# Reshaping a minibinder for a Corallococcus DUF2381 protein

The target is a DUF2381 family protein from Corallococcus, possibly just one domain of it: MRSPLLLLGSLLLLTPACGVDDIAITQRTPVESILMTATESHSERRVHIVARAKPDTEAKLSLLSIHFNAQPNWLQSESGGSEVLPWFRVRLVDERDGQVVQERSTVVEDVASPETLDLGPAVNTEDEVALFEGTYRIEFDRQGPPSGGTVHVLWGAVTEVQTDGDHPERVEVLMTKPSGASAP

The starting binder has 67 residues: NEYLRYKIRRVEEEIEEYEELYEKVYNVKVGGKARKMKFVALRVISTAIAILQLRLYGLKEALRRSQ

This is the structural model for those sequences.
């Protein structure tokens, strides 16, 4: 990860300094914790995003992306026996058209810092727009043997928006969790 | 639980390094041909920070459980 980031940063530093002022806006949802058992093995959450130029301006959004991140971990049962680790599947769904944007799966790890699954970009537009609005459902599924432990899922979402000009006050980016977000 | 505190500190330092990198890239002014490249770089950095924040949260929870 660090090598690609350093390469990208170095490449940009080689470009001419003369250019258009660009505004980048980053928003991240708070980290949320979900507990999944063998019998409560499906959970869903939603993120609603609105990115727009404010109505009293001529600003346009030039680039937009959203990523989702999920980290499953294993909490061993009190029985303490050798347990077969379950499978964890994450699906990202664009609710505007019902399309599955991406699906990732892994065997759940019993370690202090398991790997995080990255899903996205859910949106990656290059067209200038005045408004983007969408709802994304992230679906978590615990699969495999019904071992007694718990899958502890940490998840969140991040968006990056670019607009023309040098006036961040002209753009609004909001990510919210609709009240209907619930486990199955 | 000196190991967990060490890991937490390392992740916090890494987040700070990525936040500094984000600011450096953000402040590079680029022409139209390079605008998409800059956006991709900022997106990659922002996603890396988000991933590290999940890792940090998980390590802090593990430390709390061990105490």
């Amino acid at each position: 990860m660090r090598s690609p980031l350093l390469l990208l940063g170095s490449l940009l530093l080689l470009t001419p300094a003369c250019g258009v002022d660009d505004i980048a806006i980053t928003q991240r949802t708070p980290v949320e914790s979900i507990l999944m058992t063998a019998t409560e093995s499906h959970s869903e959450r939603r993120v609603h995003i609105v990115a727009r130029a404010k109505p009293d301006t001529e600003a346009k959004l030039s680039l937009l992306s959203i990523h989702f991140n999920a980290q499953p971990n294993w909490l061993q049962s009190e029985s303490g026996g050798s347990e077969v680790l379950p499978w964890f599947r994450v699906r990202l769904v664009d609710e505007r058209d019902g399309q599955v944007v991406q699906e990732r799966s892994t065997v759940v790890e019993d370690v202090a810092s398991p790997e995080t699954l990255d899903l996205g970009p859910a949106v990656n537009t290059e067209d200038e727009v005045a408004l983007f609005e969408g709802t994304y459902r992230i679906e978590f599924d615990r699969q495999g043997p019904p071992s007694g432990g718990t899958v502890h899922v940490l998840w969140g979402a991040v968006t990056e928006v670019q607009t023309d000009g040098d006036h961040p006050e002209r753009v609004e980016v909001l990510m919210t969790k609709p009240s209907g977000a619930s486990a199955p | 639980n000196e190991y967990l505190r060490y890991k937490i500190r390392r992740v916090e330092e890494e987040i700070e390094e990525y936040e500094e990198l984000y600011e450096k890239v953000y402040n590079v002014k680029v022409g139209g041909k390079a605008r998409k490249m800059k956006f991709v770089a900022l997106r990659v950095i922002s996603t890396a920070i988000a991933i590290l924040q999940l890792r940090l949260y998980g390590l802090k929870e593990a430390l709390r459980r061990s105490q």

The site is mostly strands, mixing polar target residues (T26, S65, H67, E160) with greasy ones (L63, L154, V158). The binder meets it with two helices and their connecting loop. All structures and outcomes here are computed, not measured.

Every swap is in the binder. Each variant is built on and compared with the reference, the best design so far, and its swaps carry forward only if it becomes the new reference.

## L42P, R43K and A50G

In helix 2, L42 grazes target A24 and E160, R43 lies against target S65 and H67, and A50 meets target V158. Do these swaps improve the fit?

Result: No, predicted binding is far worse, with no reliable pose. Proline and glycine both tend to destabilize helices, a plausible cause.

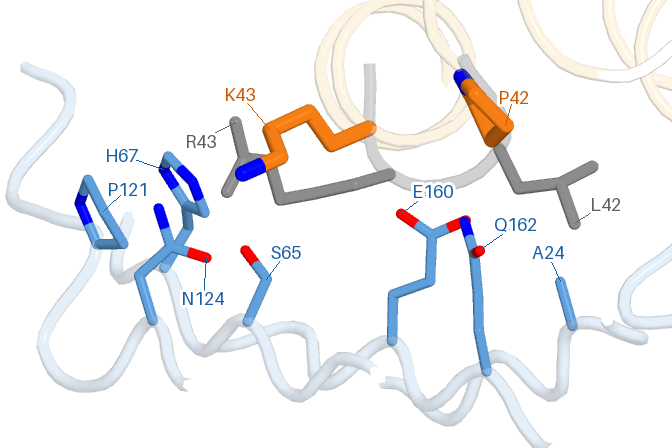
R43K and L42P near target S65, H67 and E160, with old side chains gray, new ones orange and target residues blue. Only one of the repeated predictions is pictured each time, with dashes for its possible hydrogen bonds; the discussion ignores those that don't recur across predictions.

## F39Y and A41P

F39, in helix 2, nestles among target L63, L64, S65, E160, V161 and Q162, while A41 brushes target L8. What happens to binding?

Result: It is predicted to suffer badly, and the pose is uncertain. Proline may kink the helix, or tyrosine's hydroxyl may crowd the patch.

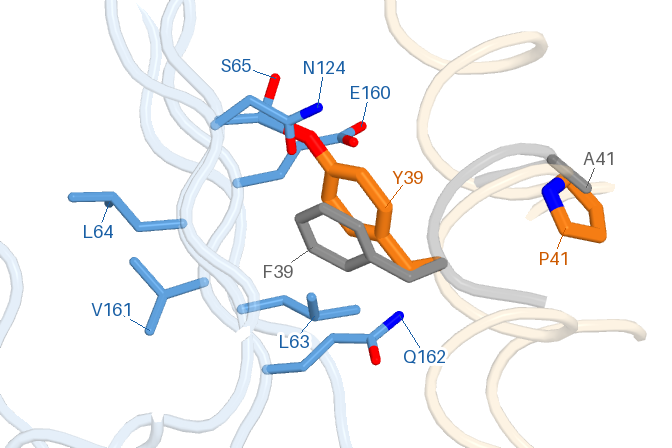
F39Y and A41P near target L63, L64 and Q162.

## Y22W and F39Y

Y22, in helix 1, hydrogen-bonds to target T26 and E160, and F39 covers the target's L63 patch. Should we expect binding to hold or change?

Result: Change, much for the worse in the model. No dependable pose emerges even without proline. Suspicion of F39Y grows, but tryptophan also removes Y22's hydroxyl.

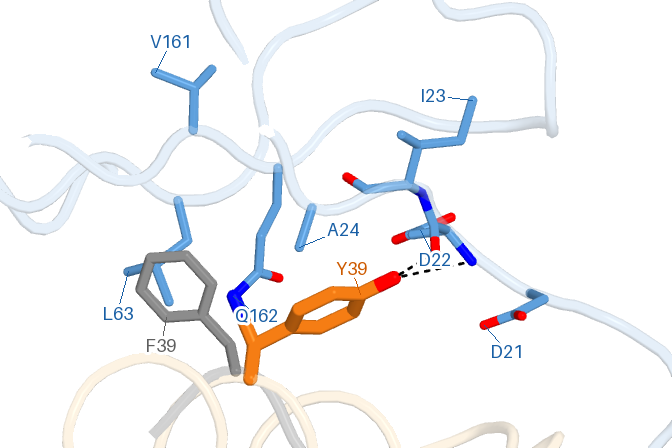
F39Y near target L63, V161 and Q162.

## M37L and A50K

M37 rests on target L11 and A50 on target V158, both from helix 2. Does this pair fit better?

Result: No, computed binding falls sharply and no pose is convincing. Lysine's charge may be unwelcome near V158, though M37L could also be responsible.

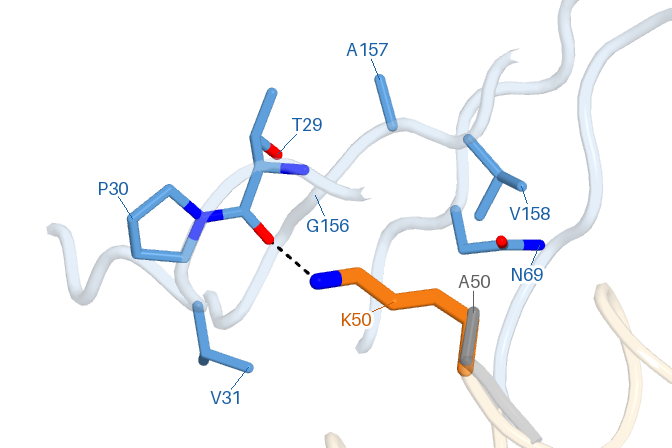
A50K near target N69 and V158.

## K36G and R43N

K36, in helix 2, skims target L63, and R43 leans on target S65 and H67. The effect on binding?

Result: Essentially none is predicted. G36 still skims L63, while N43 hydrogen-bonds to S65 and H67 and makes a backbone hydrogen bond with target E160. Arginine seems replaceable here.

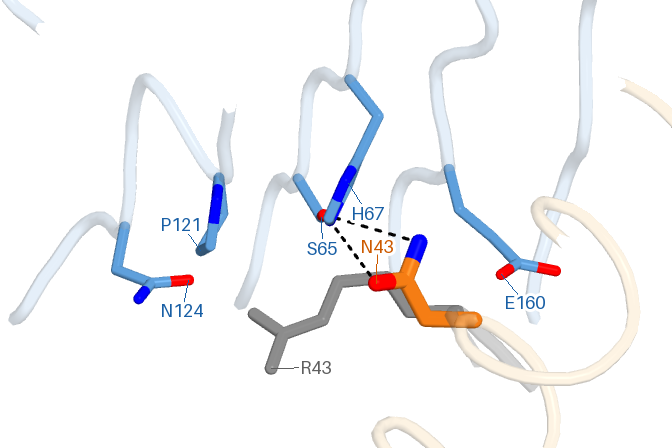
R43N near target S65, H67 and E160.

## F39N and L42E

F39 spans the target's L63 patch, and L42 lightly touches target A24 and E160. Will binding stay intact?

Result: No, it is modelled as far weaker, with no trustworthy pose. Asparagine gives up a broad nonpolar surface, and glutamate may repel E160.

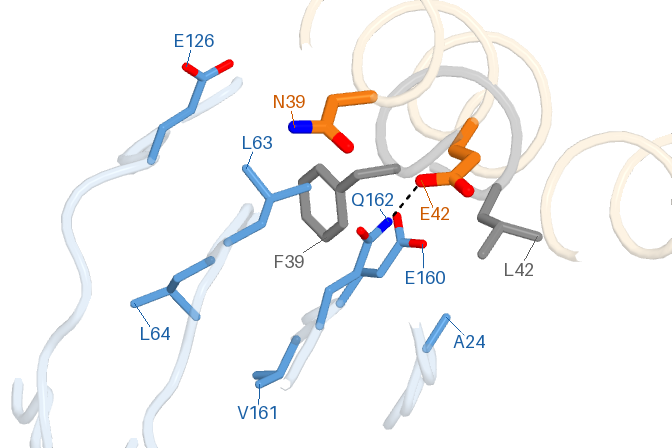
F39N and L42E near target A24, L63 and E160.

## Y26R and A50Q

Y26, in helix 1, sits against target A24, and A50 against target V158. Do these swaps improve complementarity?

Result: Yes, predicted binding improves, making this the new reference. R26 hydrogen-bonds to A24's backbone, Q50 reaches target N69 as well as V158, and binder S46 gains a backbone hydrogen bond with target R28. Both new side chains may suit these partly polar surroundings.

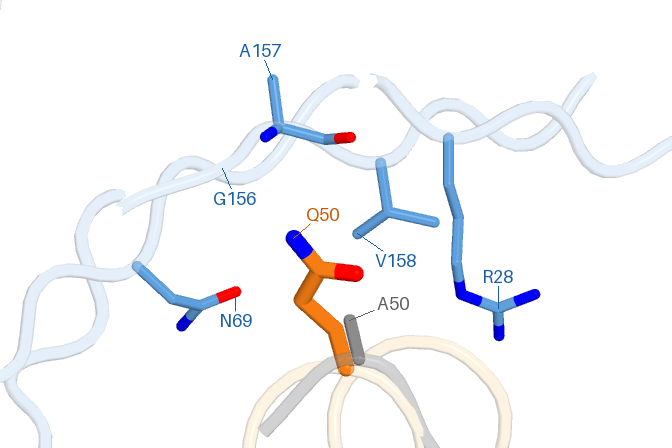
A50Q near target R28, N69 and V158.

## V30M, R35F and T47M

Loop residue V30 grazes target A17, C18 and V20. In helix 2, R35 forms a salt bridge with target D22, and T47 skims the area around target H67. Briefly, what about binding?

Result: It is predicted to weaken. M30 finds target L12 and T15, F35 touches target D22 and Q162, and M47 meets H67. However, R35's salt bridge disappears, as does binder K29's with target D21, probably outweighing the added packing.

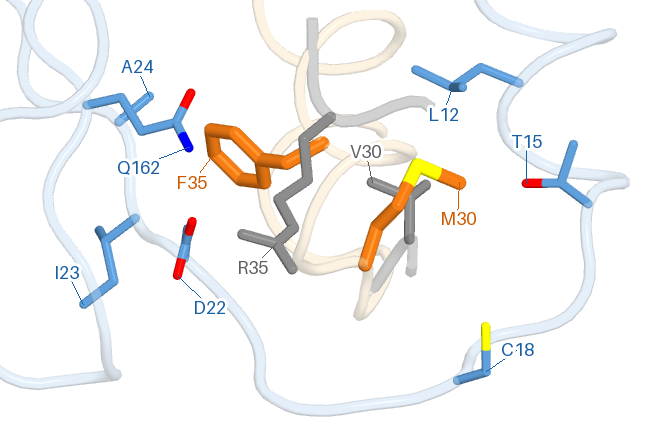
R35F and V30M near target L12, T15 and D22.

## Y22F and E61R

Y22 hydrogen-bonds to target T26 and E160, while E61, in helix 2, brushes target H152. Should we expect a change?

Result: Yes, a large predicted loss. F22 still touches E160 but cannot make those hydrogen bonds. R61 bonds to H152, while binder R65 leaves target L75. The missing hydroxyl is the likelier cause, though it is not tested alone.

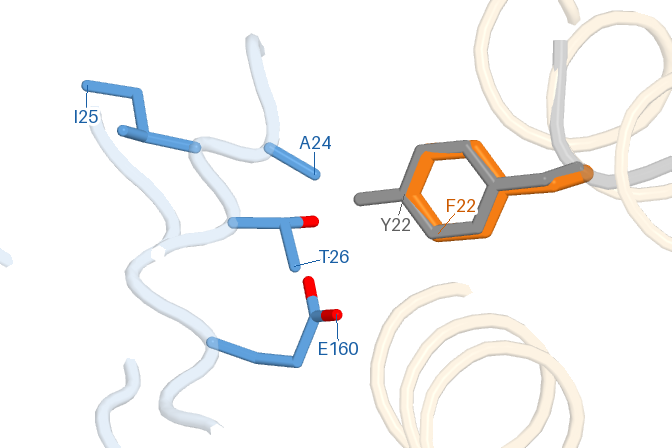
Y22F near target T26 and E160.

## R43V and Y57K

R43 contacts target S65 and H67, and Y57, further along helix 2, covers target V31 and L154. Is the fit any better?

Result: Yes, modelled binding improves, and this becomes the reference. V43 packs against S65 and target E160, while K57 keeps tyrosine's partners, presumably through its hydrocarbon stem. Compact valine may sit more comfortably against the strands, but the swaps share the credit.

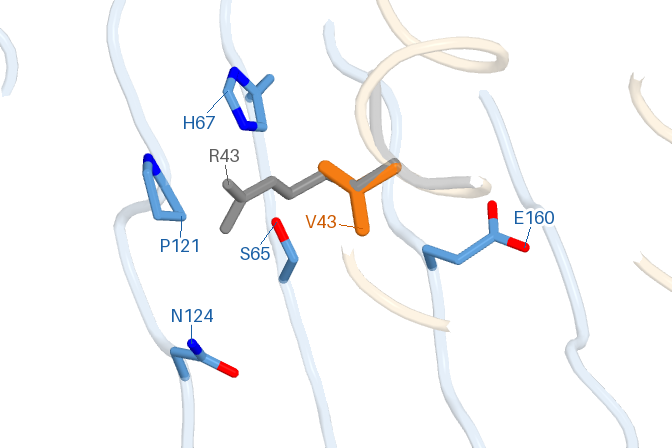
R43V near target S65, H67 and E160.

## A41V and I49M

In helix 2, A41 now rests on target L8 and I49 on target R28. What does this pair do?

Result: Predicted binding barely moves. V41 adds target L12, while M49 loosens its hold on R28, so the changes may cancel.

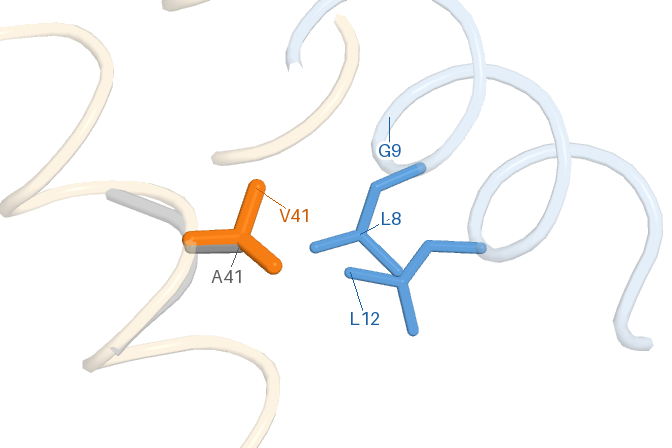
A41V near target L8 and L12.

## Y18W and G31R

Y18, in helix 1, hydrogen-bonds to target S3 and touches target L5 and L6. Loop residue G31 grazes target G19. Will binding hold or shift?

Result: It holds, by the prediction. W18 moves to target P4 and R31 meets target C18, suggesting that particular contacts with the target's N-terminal stretch matter little.

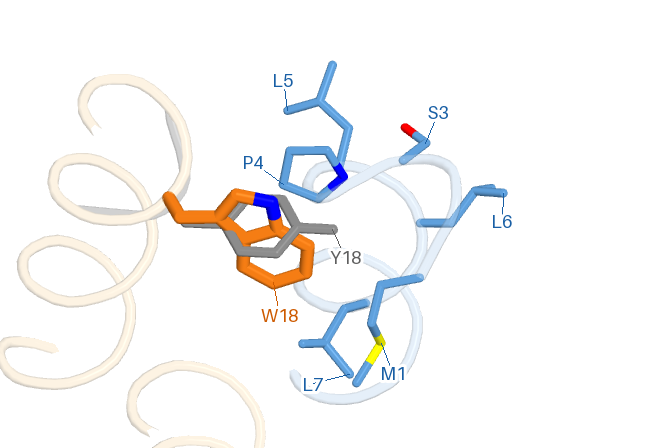
Y18W near target S3, P4 and L5.

## L21R and F39L

L21, in helix 1, lies against target L6 and G9, and F39 fills the target's L63 patch. Does complementarity improve?

Result: No, computed binding worsens. R21 hardly reaches L6, and L39 retains only target L64 and Q162. Leucine seems too small to replace the ring, although arginine in a greasy spot may also hurt.

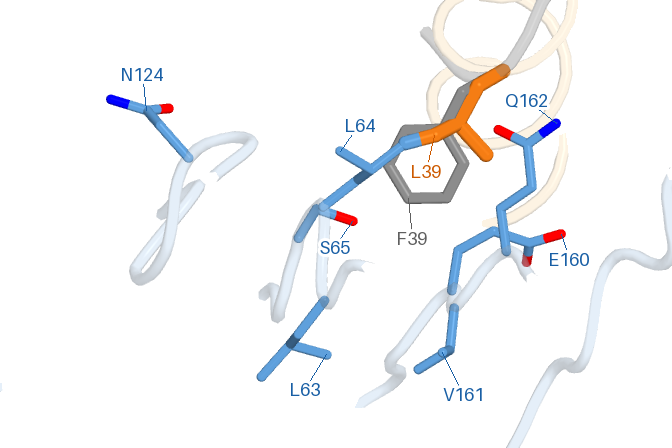
F39L near target L63, L64 and Q162.

## S46A, T47V and Q50S

Mid-helix 2, S46 hydrogen-bonds to target E160 and, through backbone, target R28. T47 touches target H67. Q50 bonds to R28 and the target's G156 backbone, and packs against target N69 and V158. And binding?

Result: It is predicted to improve, giving a new reference. A46 keeps only the backbone bond, V47 stays on H67, and S50 retains just the R28 bond. These contacts don't explain the gain, though smaller side chains might let the helix settle better.

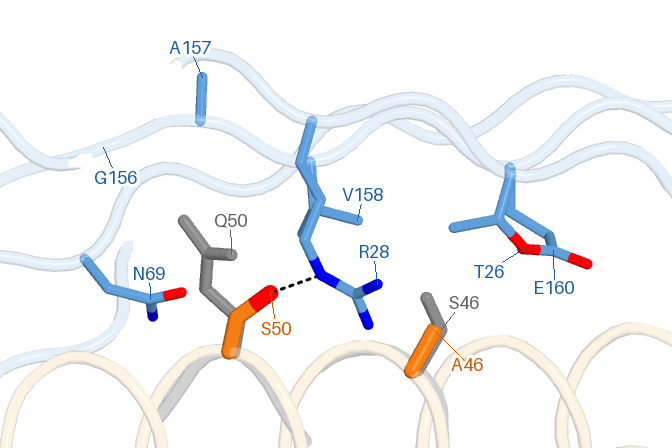
Q50S and S46A near target R28, V158 and E160.

## V28A and K57Y

Loop residue V28 has no lasting target contact, and K57 lies across target V31 and L154. Should we expect binding to change?

Result: No, the prediction is about level. A28 stays uninvolved and Y57 keeps the same partners. Restoring tyrosine costs little, hinting that R43V mattered more in the earlier pair.

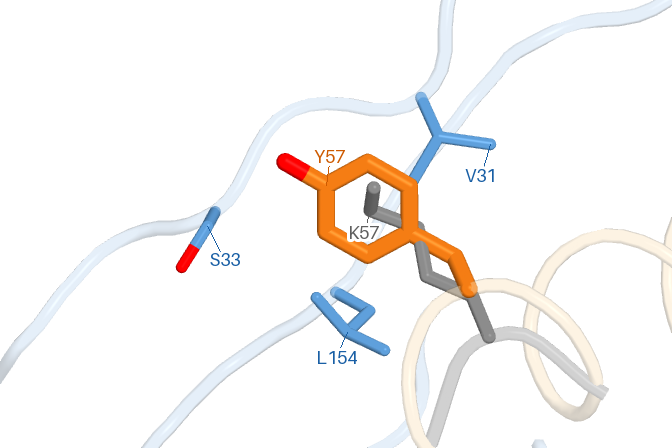
K57Y near target V31 and L154.

## V28A and K57E

The same largely disengaged V28 is swapped, while K57, on target V31 and L154, reverses charge. Does this improve the fit?

Result: No, predicted binding is about the same. A28 again stays clear, and E57 touches both residues, suggesting that packing matters more than charge here.

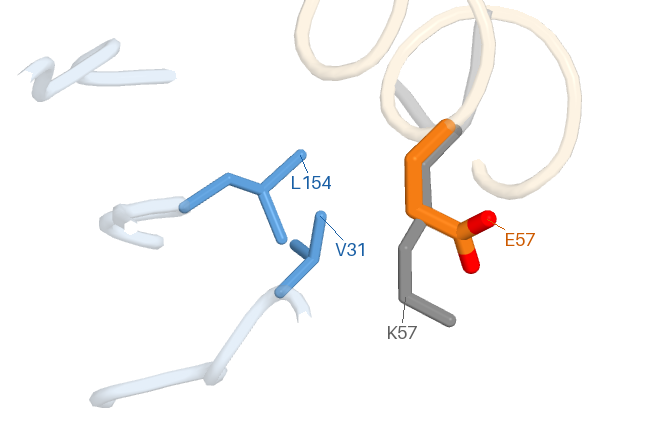
K57E near target V31 and L154.

## The best design

The best design carries Y26R, R43V, S46A, T47V, A50S and Y57K relative to the start. Its predicted binding is far better, with a confidently modelled interface.

Its sequence is: NEYLRYKIRRVEEEIEEYEELYEKVRNVKVGGKARKMKFVALVVIAVAISILQLRLKGLKEALRRSQ

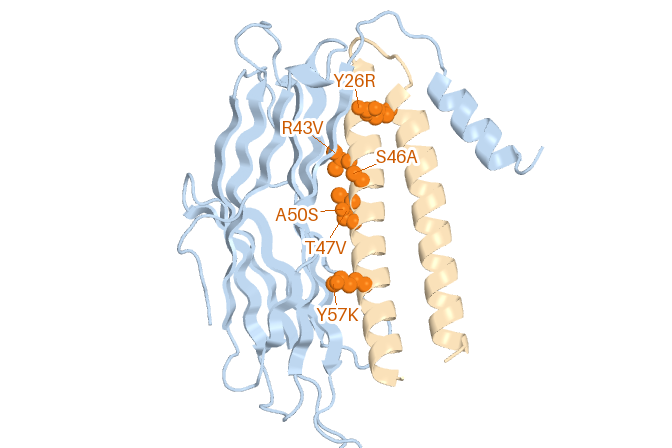
The final complex, with the target pale blue, the binder pale orange and the changed side chains as orange spheres.

## What this target wants

The predictions favor phenylalanine at binder position 39, covering the target's L63 patch, and tyrosine at 22, bonding to target T26 and E160. Every variant altering either fares worse, though always alongside other swaps. They also favor keeping binder K29 and R35 opposite target D21 and D22, and R26 against the target's A24 backbone.

Along helix 2, the favored combination is compact: V43, A46, V47 and S50, the last bonding to target R28. Binder L54, never swapped, packs into the target's V31, L154 and W155 patch, while position 57 accepts tyrosine, lysine or glutamate.

The predictions argue against proline in helix 2 and against losing the salt bridges. More tentatively, they disfavor glutamate at 42 and lysine or glycine at 50. Extra contacts alone do not reliably improve predicted binding.